# Antibody swaps against a C-type lysozyme inhibitor domain

The target is a C-type lysozyme inhibitor domain-containing protein from Cytophagales.

Target sequence: MKKLVIAATLCLLVTAAAAQRRKPCDLFGTVYFVKDKLDADFTVYLEETESFADLVVYREDNALYADQRGVWFVTDRLGLAHYRVYVENIKGRADFTIHYTETRSFAGCN

Starting antibody Fv, numbered sequentially along each chain: VH: QVQLQESGAEVMKPGASVKISCKATGYSSTIPQAEWVKQRPGHGLEWIGEIITVVPLTYYNEKFKGKATFTADTSSNTAYMQLSSLTSEDSAVYYCARWYEDDQYWGQGTTLTVSS VL: DIELTQSPATLSVTPGDSVSLSCRASQSIGDELHWYQQKSHESPRLLIKYATELASGIPSRFSGSGSGTDFTLSINSVETEDFGMYFCQQDLVTPYTFGGGTKLEIK

In silico complex, binder last:
């Protein structure tokens, strides 16, 4: 996502690791969790309280259904991933925070 | 205040397995993470790996793949590390450490002695 | 693996002295470095996170500096409770390696 909307010199400029984090409201699709921060497109912190999370995530079990904001298909195959995500242990270091929901209609931005 | 309590010291025979626990108390919600560290004289501190219980994810130092296995019981807020096929090189103090709300907490350590 | 080289191996000081401990990484790790204290018969305790941020409950006589490959832990006016081992750790690339430690001991 950051790679798409960003580089427009006149309109948009997005940096993945810049001092300014982006709200992740439009993140959806196939996600691969990486073990090294250097390999990540985004870093996330697992927020324990849903209302405090930047993005409420519903995990689909079929990639075709990960088709709207906050709906992720978690893959174990790097080559299929739209996004590589690292889980941060310190909230202030993460690009944004997420909370998992069991209810698809709750997925999305807070 | 968060406190981590590890299981007690163990004396084990070569070839056996042991399961070390790390229970977190003193807060109202489940801590989503635990990591494990080995300490022996002459080898310093060695990072064994990490479990992120919510996703879930497990990450192992390659040196400990096949030796260590991480699990967790979220209802009791307890992380576990099982060490298999014990040898004398597994004799060490094993620590758990857990990040919560931007602070890191350490267990008291579990001394494992593997002897014939 | 990223190697962290700590120096000196041992530092002998008198209470009240100010000291600096070095940690050098084998490749750039940005600010992804933590400092720990381990007193005799105790667990490690986080002192500094991300090279410069003092951990909760740590006295202000401790401070951290550096980025990239060269990092320093400073202790202003060493107190008797400060004697023990000091370790750095990186968490940029797995395995999250530790340095070999610096022993701070009474002169």
């Amino acid at each position: 996502m950051k790679k798409l909307v960003i580089a427009a010199t006149l309109c948009l400029l997005v940096t993945a690791a810049a001092a300014q984090r982006r709200k992740p409201c439009d993140l959806f699709g196939t996600v691969y969790f990486v073990k090294d921060k250097l390999d990540a497109d985004f870093t996330v912190y697992l927020e324990e309280t849903e209302s405090f999370a930047d993005l409420v995530v519903y995990r689909e079990d079929n990639a075709l259904y990960a088709d709207q904001r906050g709906v992720w298909f978690v893959t174990d195959r790097l080559g299929l991933a739209h996004y590589r995500v690292y889980v941060e242990n310190i909230k202030g270091r993460a690009d944004f925070t997420i909370h998992y929901t069991e209810t698809r209609s709750f997925a999305g931005c807070n | 205040q968060v406190q981590l309590q590890e299981s007690g010291a163990e004396v084990m025979k070569p070839g056996a397995s042991v399961k070390i626990s790390c229970k977190a108390t003193g807060y109202s919600s489940t801590i989503p993470q635990a990591e494990w560290v080995k300490q022996r004289p002459g080898h310093g501190l060695e990072w064994i790996g990490e479990i992120i219980t919510v996703v879930p994810l497990t990450y192992y130092n390659e040196k400990f793949k096949g030796k260590a296995t991480f699990t967790a019981d979220t209802s009791s807020n307890t992380a576990y590390m099982q060490l298999s096929s014990l040898t004398s090189e597994d004799s060490a103090v094993y620590y758990c450490a857990r990040w919560y709300e931007d602070d890191q907490y350490w267990g008291q350590g579990t001394t494992l002695t593997v002897s014939s | 693996d990223i190697e962290l080289t700590q120096s000196p191996a041992t530092l002998s000081v008198t209470p009240g002295d100010s000291v600096s401990l070095s940690c050098r990484a084998s490749q750039s790790i940005g600010d992804e470095l933590h400092w720990y204290q381990q007193k005799s018969h105790e667990s490690p305790r986080l002192l500094i996170k991300y090279a410069t941020e003092l951990a909760s409950g740590i006295p202000s006589r401790f401070s951290g500096s550096g980025s990239g490959t060269d990092f320093t832990l400073s202790i202003n006016s060493v107190e008797t409770e400060d004697f023990g081992m000091y370790f750095c750790q990186q968490d940029l690339v797995t395995p999250y390696t530790f340095g070999g430690g610096t022993k701070l001991e009474i002169k």

All structures and binding outcomes here are computed predictions, and none comes from a laboratory measurement.

## Around target Ile90 and Arg93

Q: With H: and L: marking the antibody's heavy and light chains, and target residues unprefixed, what does swapping L:Tyr50 to Phe do?

A: Predicted binding is essentially unchanged, so the starting design remains the baseline, the best so far. Either ring in CDR-L2 rests against target Ile90 and Arg93, which suggests that the hydroxyl adds little.

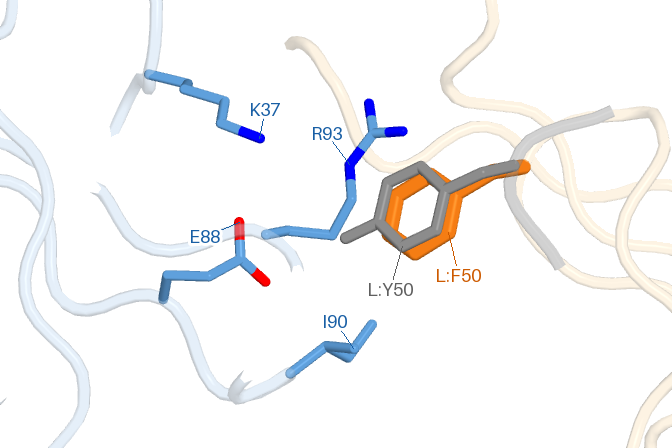
L:Tyr50 to Phe near target Lys37, Glu88, Ile90 and Arg93, with the old side chain gray, the new one orange and the target blue. The close-ups each come from a single predicted structure, whose polar contacts are dashed; a bond that most other predictions lack is treated as absent in the text.

Q: What happens on swapping H:Trp99 to Asn in CDR-H3?

A: The design scores level with the baseline and is not kept. Asn still contacts target Asn89 and Ile90. H:Glu101 gains backbone hydrogen bonds to target Tyr45 and Lys91 but sits near the like-charged Glu47, while H:Asp102 lets go of Ile90 and Lys91. These shifts may offset one another.

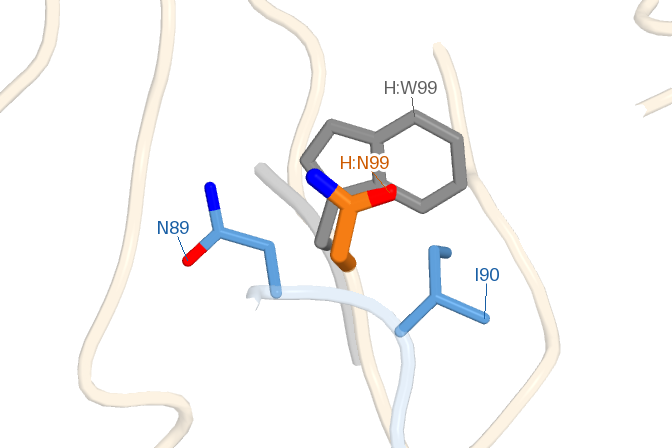
H:Trp99 to Asn, beside target Asn89 and Ile90.

Q: How does L:Glu32 to Gln, in CDR-L1, fare?

A: It is predicted to bind worse and is dropped. Glu forms salt bridges with target Lys37 and Arg93, whereas neutral Gln only hydrogen-bonds to and packs against Lys37. L:Glu53 picks up a bridge to Arg93, apparently without compensating. This basic patch seems to favor a negative charge at L:32.

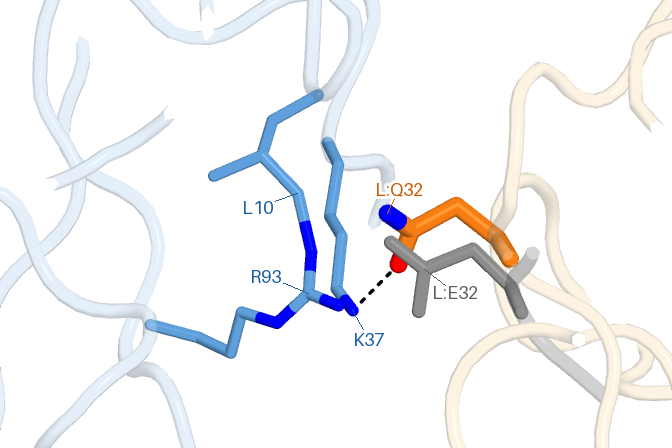
L:Glu32 to Gln, with target Leu10, Lys37 and Arg93.

## The heavy-chain loops and their light-chain neighbors

Q: What follows from pairing H:Leu57 to Val with H:Glu101 to Lys?

A: Predicted binding is improved, and both swaps enter the baseline. In CDR-H3, Glu only grazed target Tyr45, but Lys forms a salt bridge with Glu48. In CDR-H2, the shorter Val gives up Leu's packing on target Phe33, while H:Val54 and H:Tyr59 gain hydrogen bonds to Arg59 and the Phe33 backbone, respectively. Charge pairing is a plausible reason for the gain, though neither swap is tested alone.

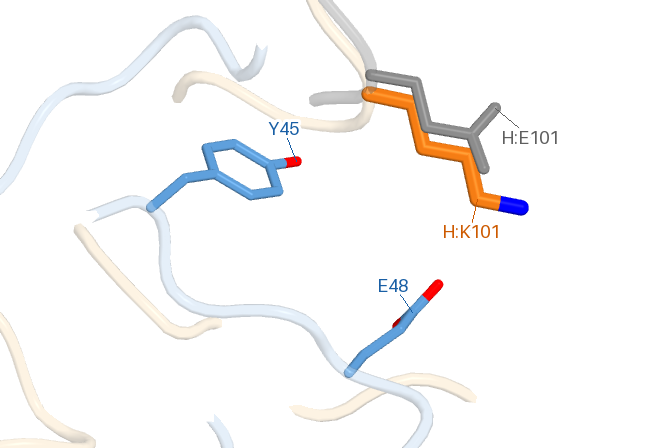
H:Glu101 to Lys, with target Tyr45 and Glu48.

Q: What is the effect of L:Thr94 to Leu in CDR-L3?

A: Predicted affinity holds steady, and Thr stays. Leu loses the side-chain hydrogen bond to target Asp36, keeps the one from its backbone, and packs against Lys35 and Asp36. H:Glu50 also gains a salt bridge to Lys35, so the trade may be even.

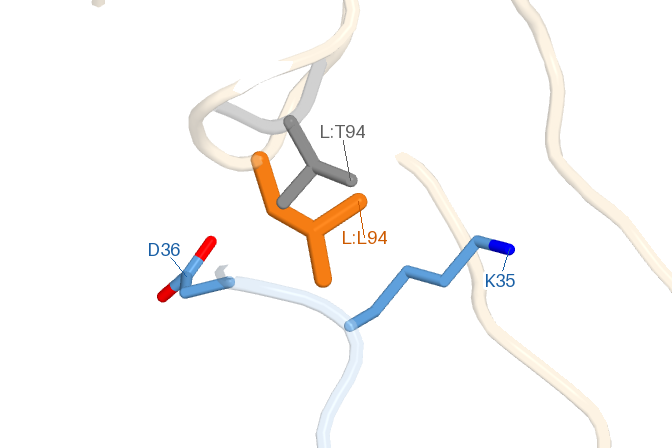
L:Thr94 to Leu, next to target Lys35 and Asp36.

Q: How do H:Tyr100 to Asn and L:Leu92 to Ile fare together?

A: The pair is expected to reduce affinity and is discarded. Tyr hydrogen-bonds to target Glu48, while the shorter Asn makes no lasting contact, although H:Tyr27 now bonds to Glu48. Ile keeps Leu's packing on target Leu38 and adds a backbone bond to Lys37. Elsewhere, H:Val54 loses its bond to Arg59. Losing Tyr may be the cost, but the swaps cannot be separated.

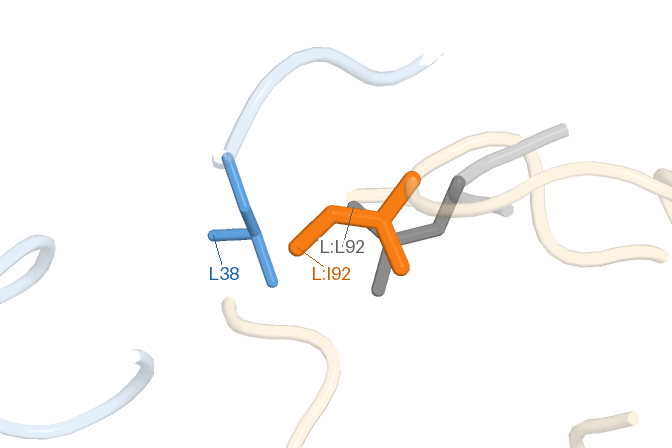
L:Leu92 to Ile, beside target Leu38.

Q: What about H:Pro56 to Phe combined with L:Tyr50 to Trp?

A: This design scores below the baseline, which stands. Phe packs against target Arg59, where Pro had no steady contact, and Trp covers Ile90 and Arg93 as Tyr did. H:Val55 gains packing, but H:Val54 loses its backbone bond to Arg59. Removing proline may disturb CDR-H2, or Trp may fit less well.

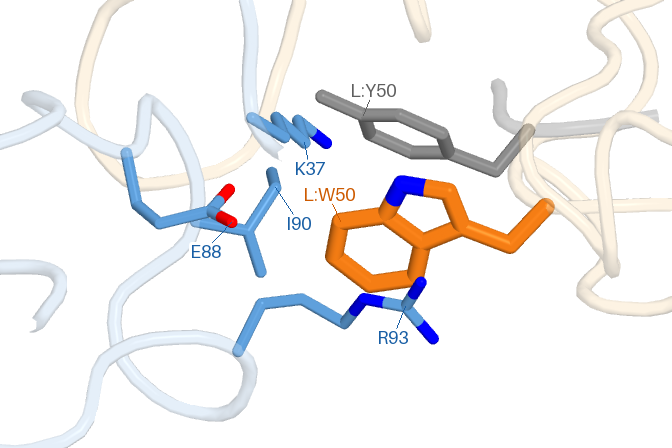
L:Tyr50 to Trp, among target Lys37, Glu88, Ile90 and Arg93.

Q: What does H:Trp99 to Asn do on the present baseline?

A: It is predicted to bind far worse, so Trp stays. Trp lies against target Asn89 and Ile90, but with Asn the complex cannot be modelled reliably, leaving no contacts to compare. The same swap was neutral before H:Val57 and H:Lys101 arrived, so its effect appears to depend on the surrounding sequence.

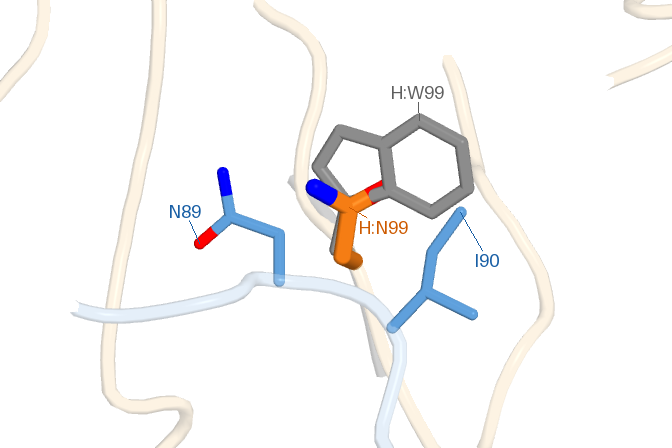
H:Trp99 to Asn, with target Asn89 and Ile90 drawn.

Q: How does predicted binding respond to H:Val55 to Leu?

A: It is about the same, and Val is retained. Leu preserves the packing on target Phe33 and the backbone bond to Arg59, and also reaches Leu46 and Tyr100. Its neighbor H:Val54, however, loses Leu46 and Arg59. The larger side chain seems mostly to redistribute contact within the loop.

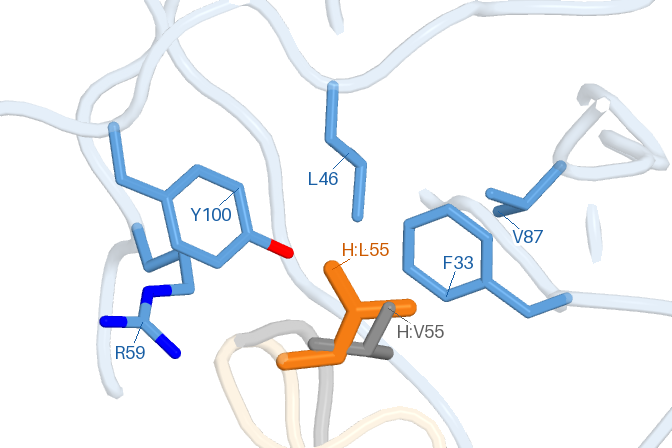
H:Val55 to Leu, among target Phe33, Leu46, Arg59, Val87 and Tyr100.

## Facing target Lys35, Lys37 and Tyr86

Q: What comes of L:Asp91 to Pro in CDR-L3?

A: The swap is expected to enhance affinity and is carried forward. Asp formed a salt bridge with target Lys37 in the starting design, but in the baseline it only brushes Lys37 and Tyr86, as does Pro. L:Leu92 gains packing on Lys37. Shedding a poorly paired charge may help, although the contacts do not settle the cause.

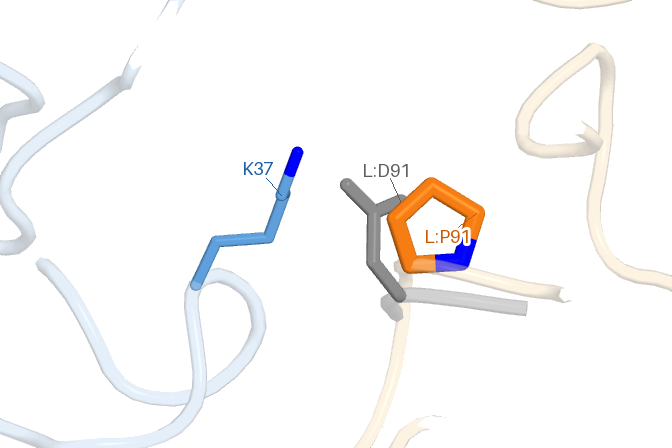
L:Asp91 to Pro, near target Lys37.

Q: Where does H:Tyr59 to Arg leave the design?

A: It scores alongside the baseline, so Tyr remains. Tyr hydrogen-bonds to the backbone of target Phe33 and Val34 and packs on Val34 and Lys35. Arg instead bonds to the backbone of Lys35 and Val87 and packs on Lys35 and Tyr86. Both can lie along the surface and donate hydrogen bonds, which may make them comparable.

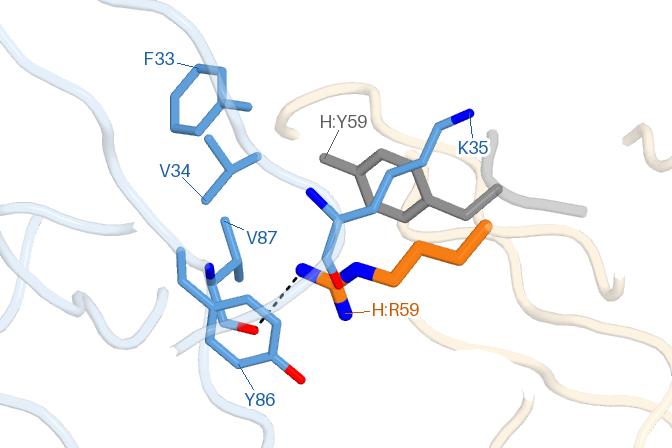
H:Tyr59 to Arg, with target Phe33, Val34, Lys35, Tyr86 and Val87.

Q: What is the result of L:Tyr96 to Lys?

A: The design is predicted to bind better and becomes the baseline. Lys hydrogen-bonds to target Tyr86, just as Tyr did. L:Thr94 gains a bond to the Lys35 backbone, while L:Glu32 stops packing on Lys37. A slimmer donor may let CDR-L3 settle more closely, but these small changes explain the gain only partly.

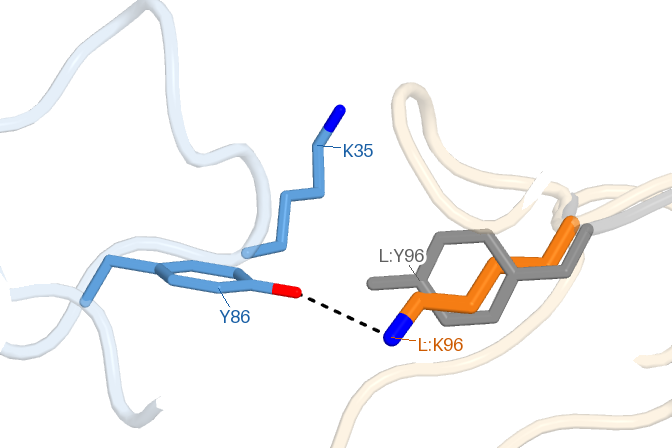
L:Tyr96 to Lys, beside target Lys35 and Tyr86.

Q: And L:Pro91 to Met?

A: Predicted binding is unchanged, and Pro stays. Pro only skims target Tyr86, and Met skims Tyr86 and Lys37. Since a flexible side chain does as well, the earlier gain probably owes more to removing Asp than to proline's rigidity.

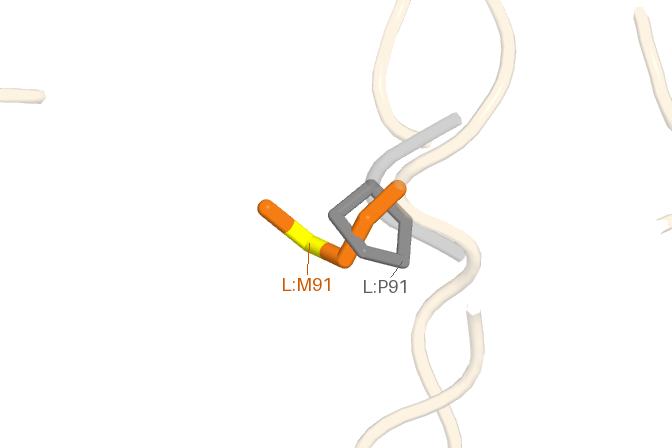
L:Pro91 to Met, with no target residue near enough to draw.

## From target Phe33 across to Lys91

Q: What happens when H:Val55 to Ile accompanies H:Val57 to Lys?

A: Predicted binding is reduced, and neither swap is kept. Ile retains Val's packing on target Phe33 and backbone bond to Arg59. Lys makes glancing contact with Tyr32 and Phe33, where Val had no steady partner. An unpaired charge or the bulkier Ile could be responsible, but the contacts show no clear cause.

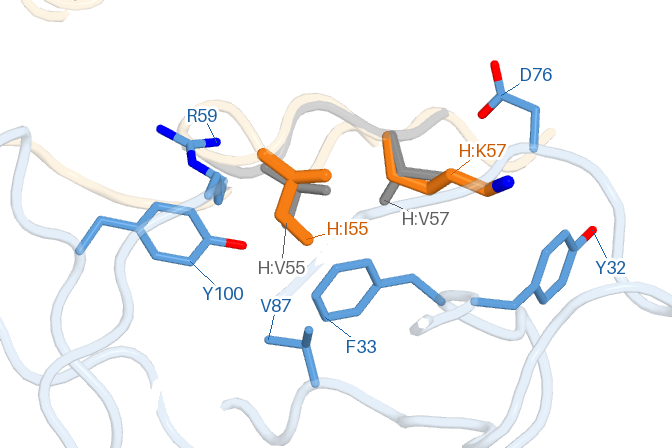
H:Val55 to Ile and H:Val57 to Lys, with target Tyr32, Phe33, Arg59, Asp76, Val87 and Tyr100.

Q: How does H:Pro32 to Ser, in CDR-H1, compare?

A: It scores much like the baseline, which is retained. Pro packs against target Leu46, while Ser hardly reaches it, and H:Tyr100 loses its hydrogen bond to Glu48. Neither contact appears essential here, which also cautions against blaming the earlier H:Tyr100 pair's decline on that bond alone.

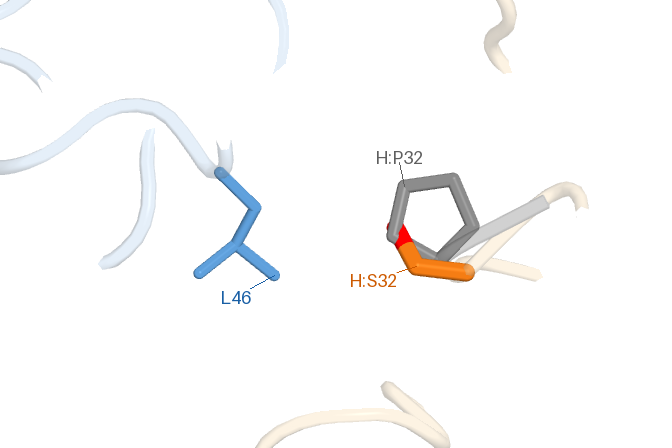
H:Pro32 to Ser, beside target Leu46.

Q: What does H:Lys101 to Tyr bring?

A: It is expected to reduce affinity, so Lys stays. Tyr packs against target Tyr45, Glu47, Glu48 and Lys91 and hydrogen-bonds to all but Glu48, yet it gives up the salt bridge. Packing is also lost between H:Ser29 and Glu48, H:Pro32 and Leu46, and H:Asp102 and Ile90. This acidic patch seems to prefer a positive charge to a bulky ring.

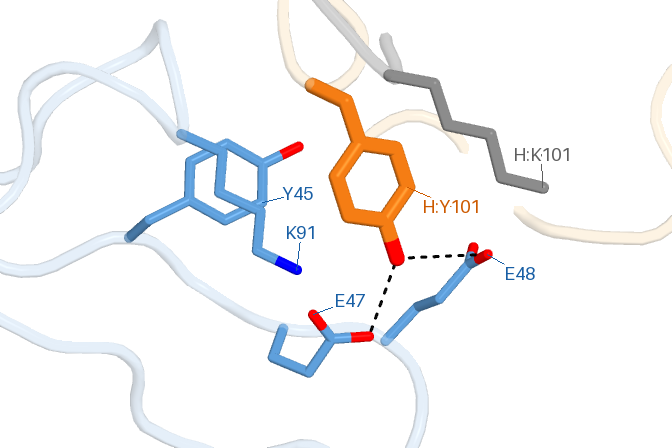
H:Lys101 to Tyr, among target Tyr45, Glu47, Glu48 and Lys91.

Q: What is the outcome of the framework swap L:Lys49 to Pro?

A: Predicted affinity is similar, and the baseline stands. Pro packs against target Ile90, which Lys only grazed, and L:Tyr50 gains a hydrogen bond to Glu88. L:Thr94 loses its bond to the Lys35 backbone, perhaps cancelling those gains.

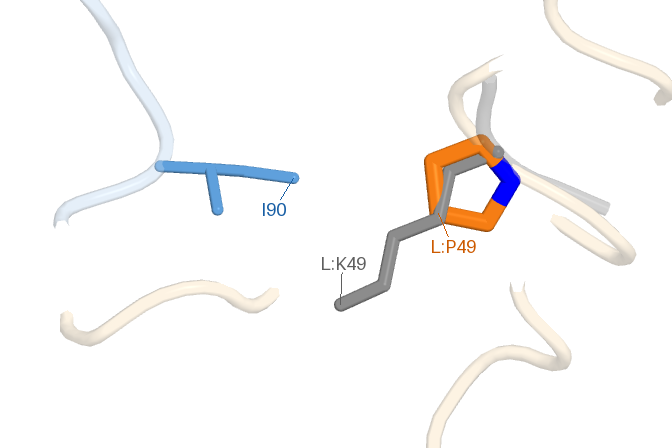
L:Lys49 to Pro, near target Ile90.

Q: How does H:Asp102 to Glu perform?

A: Predicted binding is unchanged, and Asp is kept. Both acids pack on target Ile90 and hydrogen-bond to the Lys91 backbone. Glu adds packing on Lys91, but its extra length seems to offer no advantage.

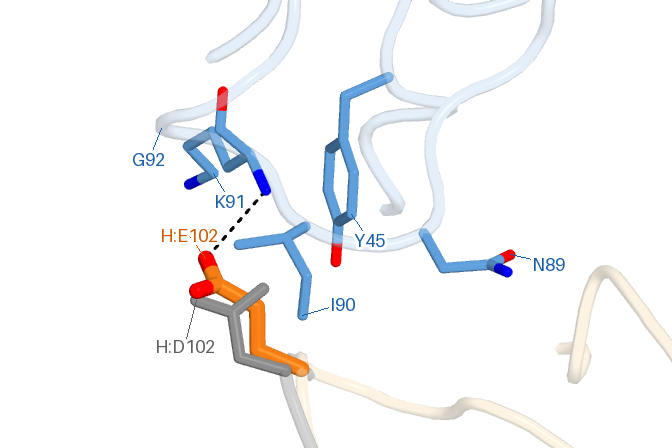
H:Asp102 to Glu, with target Tyr45, Asn89, Ile90, Lys91 and Gly92.

## What the target wants from a binder

The best design carries H:Leu57 to Val, H:Glu101 to Lys, L:Asp91 to Pro and L:Tyr96 to Lys. It is predicted to bind far better than the start, with a confidently modelled interface.

Final sequence: VH: QVQLQESGAEVMKPGASVKISCKATGYSSTIPQAEWVKQRPGHGLEWIGEIITVVPVTYYNEKFKGKATFTADTSSNTAYMQLSSLTSEDSAVYYCARWYKDDQYWGQGTTLTVSS VL: DIELTQSPATLSVTPGDSVSLSCRASQSIGDELHWYQQKSHESPRLLIKYATELASGIPSRFSGSGSGTDFTLSINSVETEDFGMYFCQQPLVTPKTFGGGTKLEIK

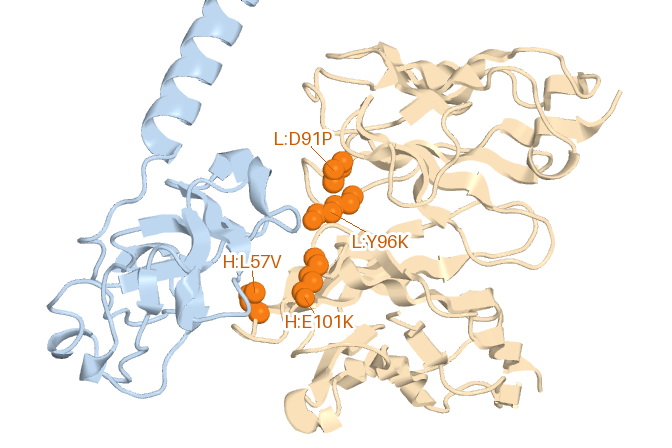
The whole final complex, with the target pale blue, the binder pale orange and the side chains that differ from the start as orange spheres.

The predictions favor charges with definite partners: acidic L:Asp31 and L:Glu32 facing target Arg93, with L:Glu32 also reaching Lys37, and basic H:Lys101 facing Glu48. At L:91, which hardly meets the target, nonpolar Pro or Met is preferred.

The modelled packing rests on H:Trp99 against target Asn89 and Ile90, an aromatic L:50 against Ile90 and Arg93, and L:Leu92 against Lys37 and Leu38. Aliphatic residues at H:52, H:54 and H:55 cover target Val87, Leu46 and Phe33, respectively. For hydrogen bonding, the predictions favor Lys at L:96 toward target Tyr86, and accept Tyr or Arg at H:59 and Asp or Glu at H:102 toward the target backbone.

They argue against neutralizing L:Glu32, replacing H:Lys101 with Tyr, or shrinking H:Trp99 to Asn once H:Val57 and H:Lys101 are present. The paired swaps at H:100 with L:92, H:56 with L:50, and H:55 with H:57 are also disfavored, though only as pairs. Extra contacts alone are a poor guide to predicted affinity, since they often come with losses elsewhere.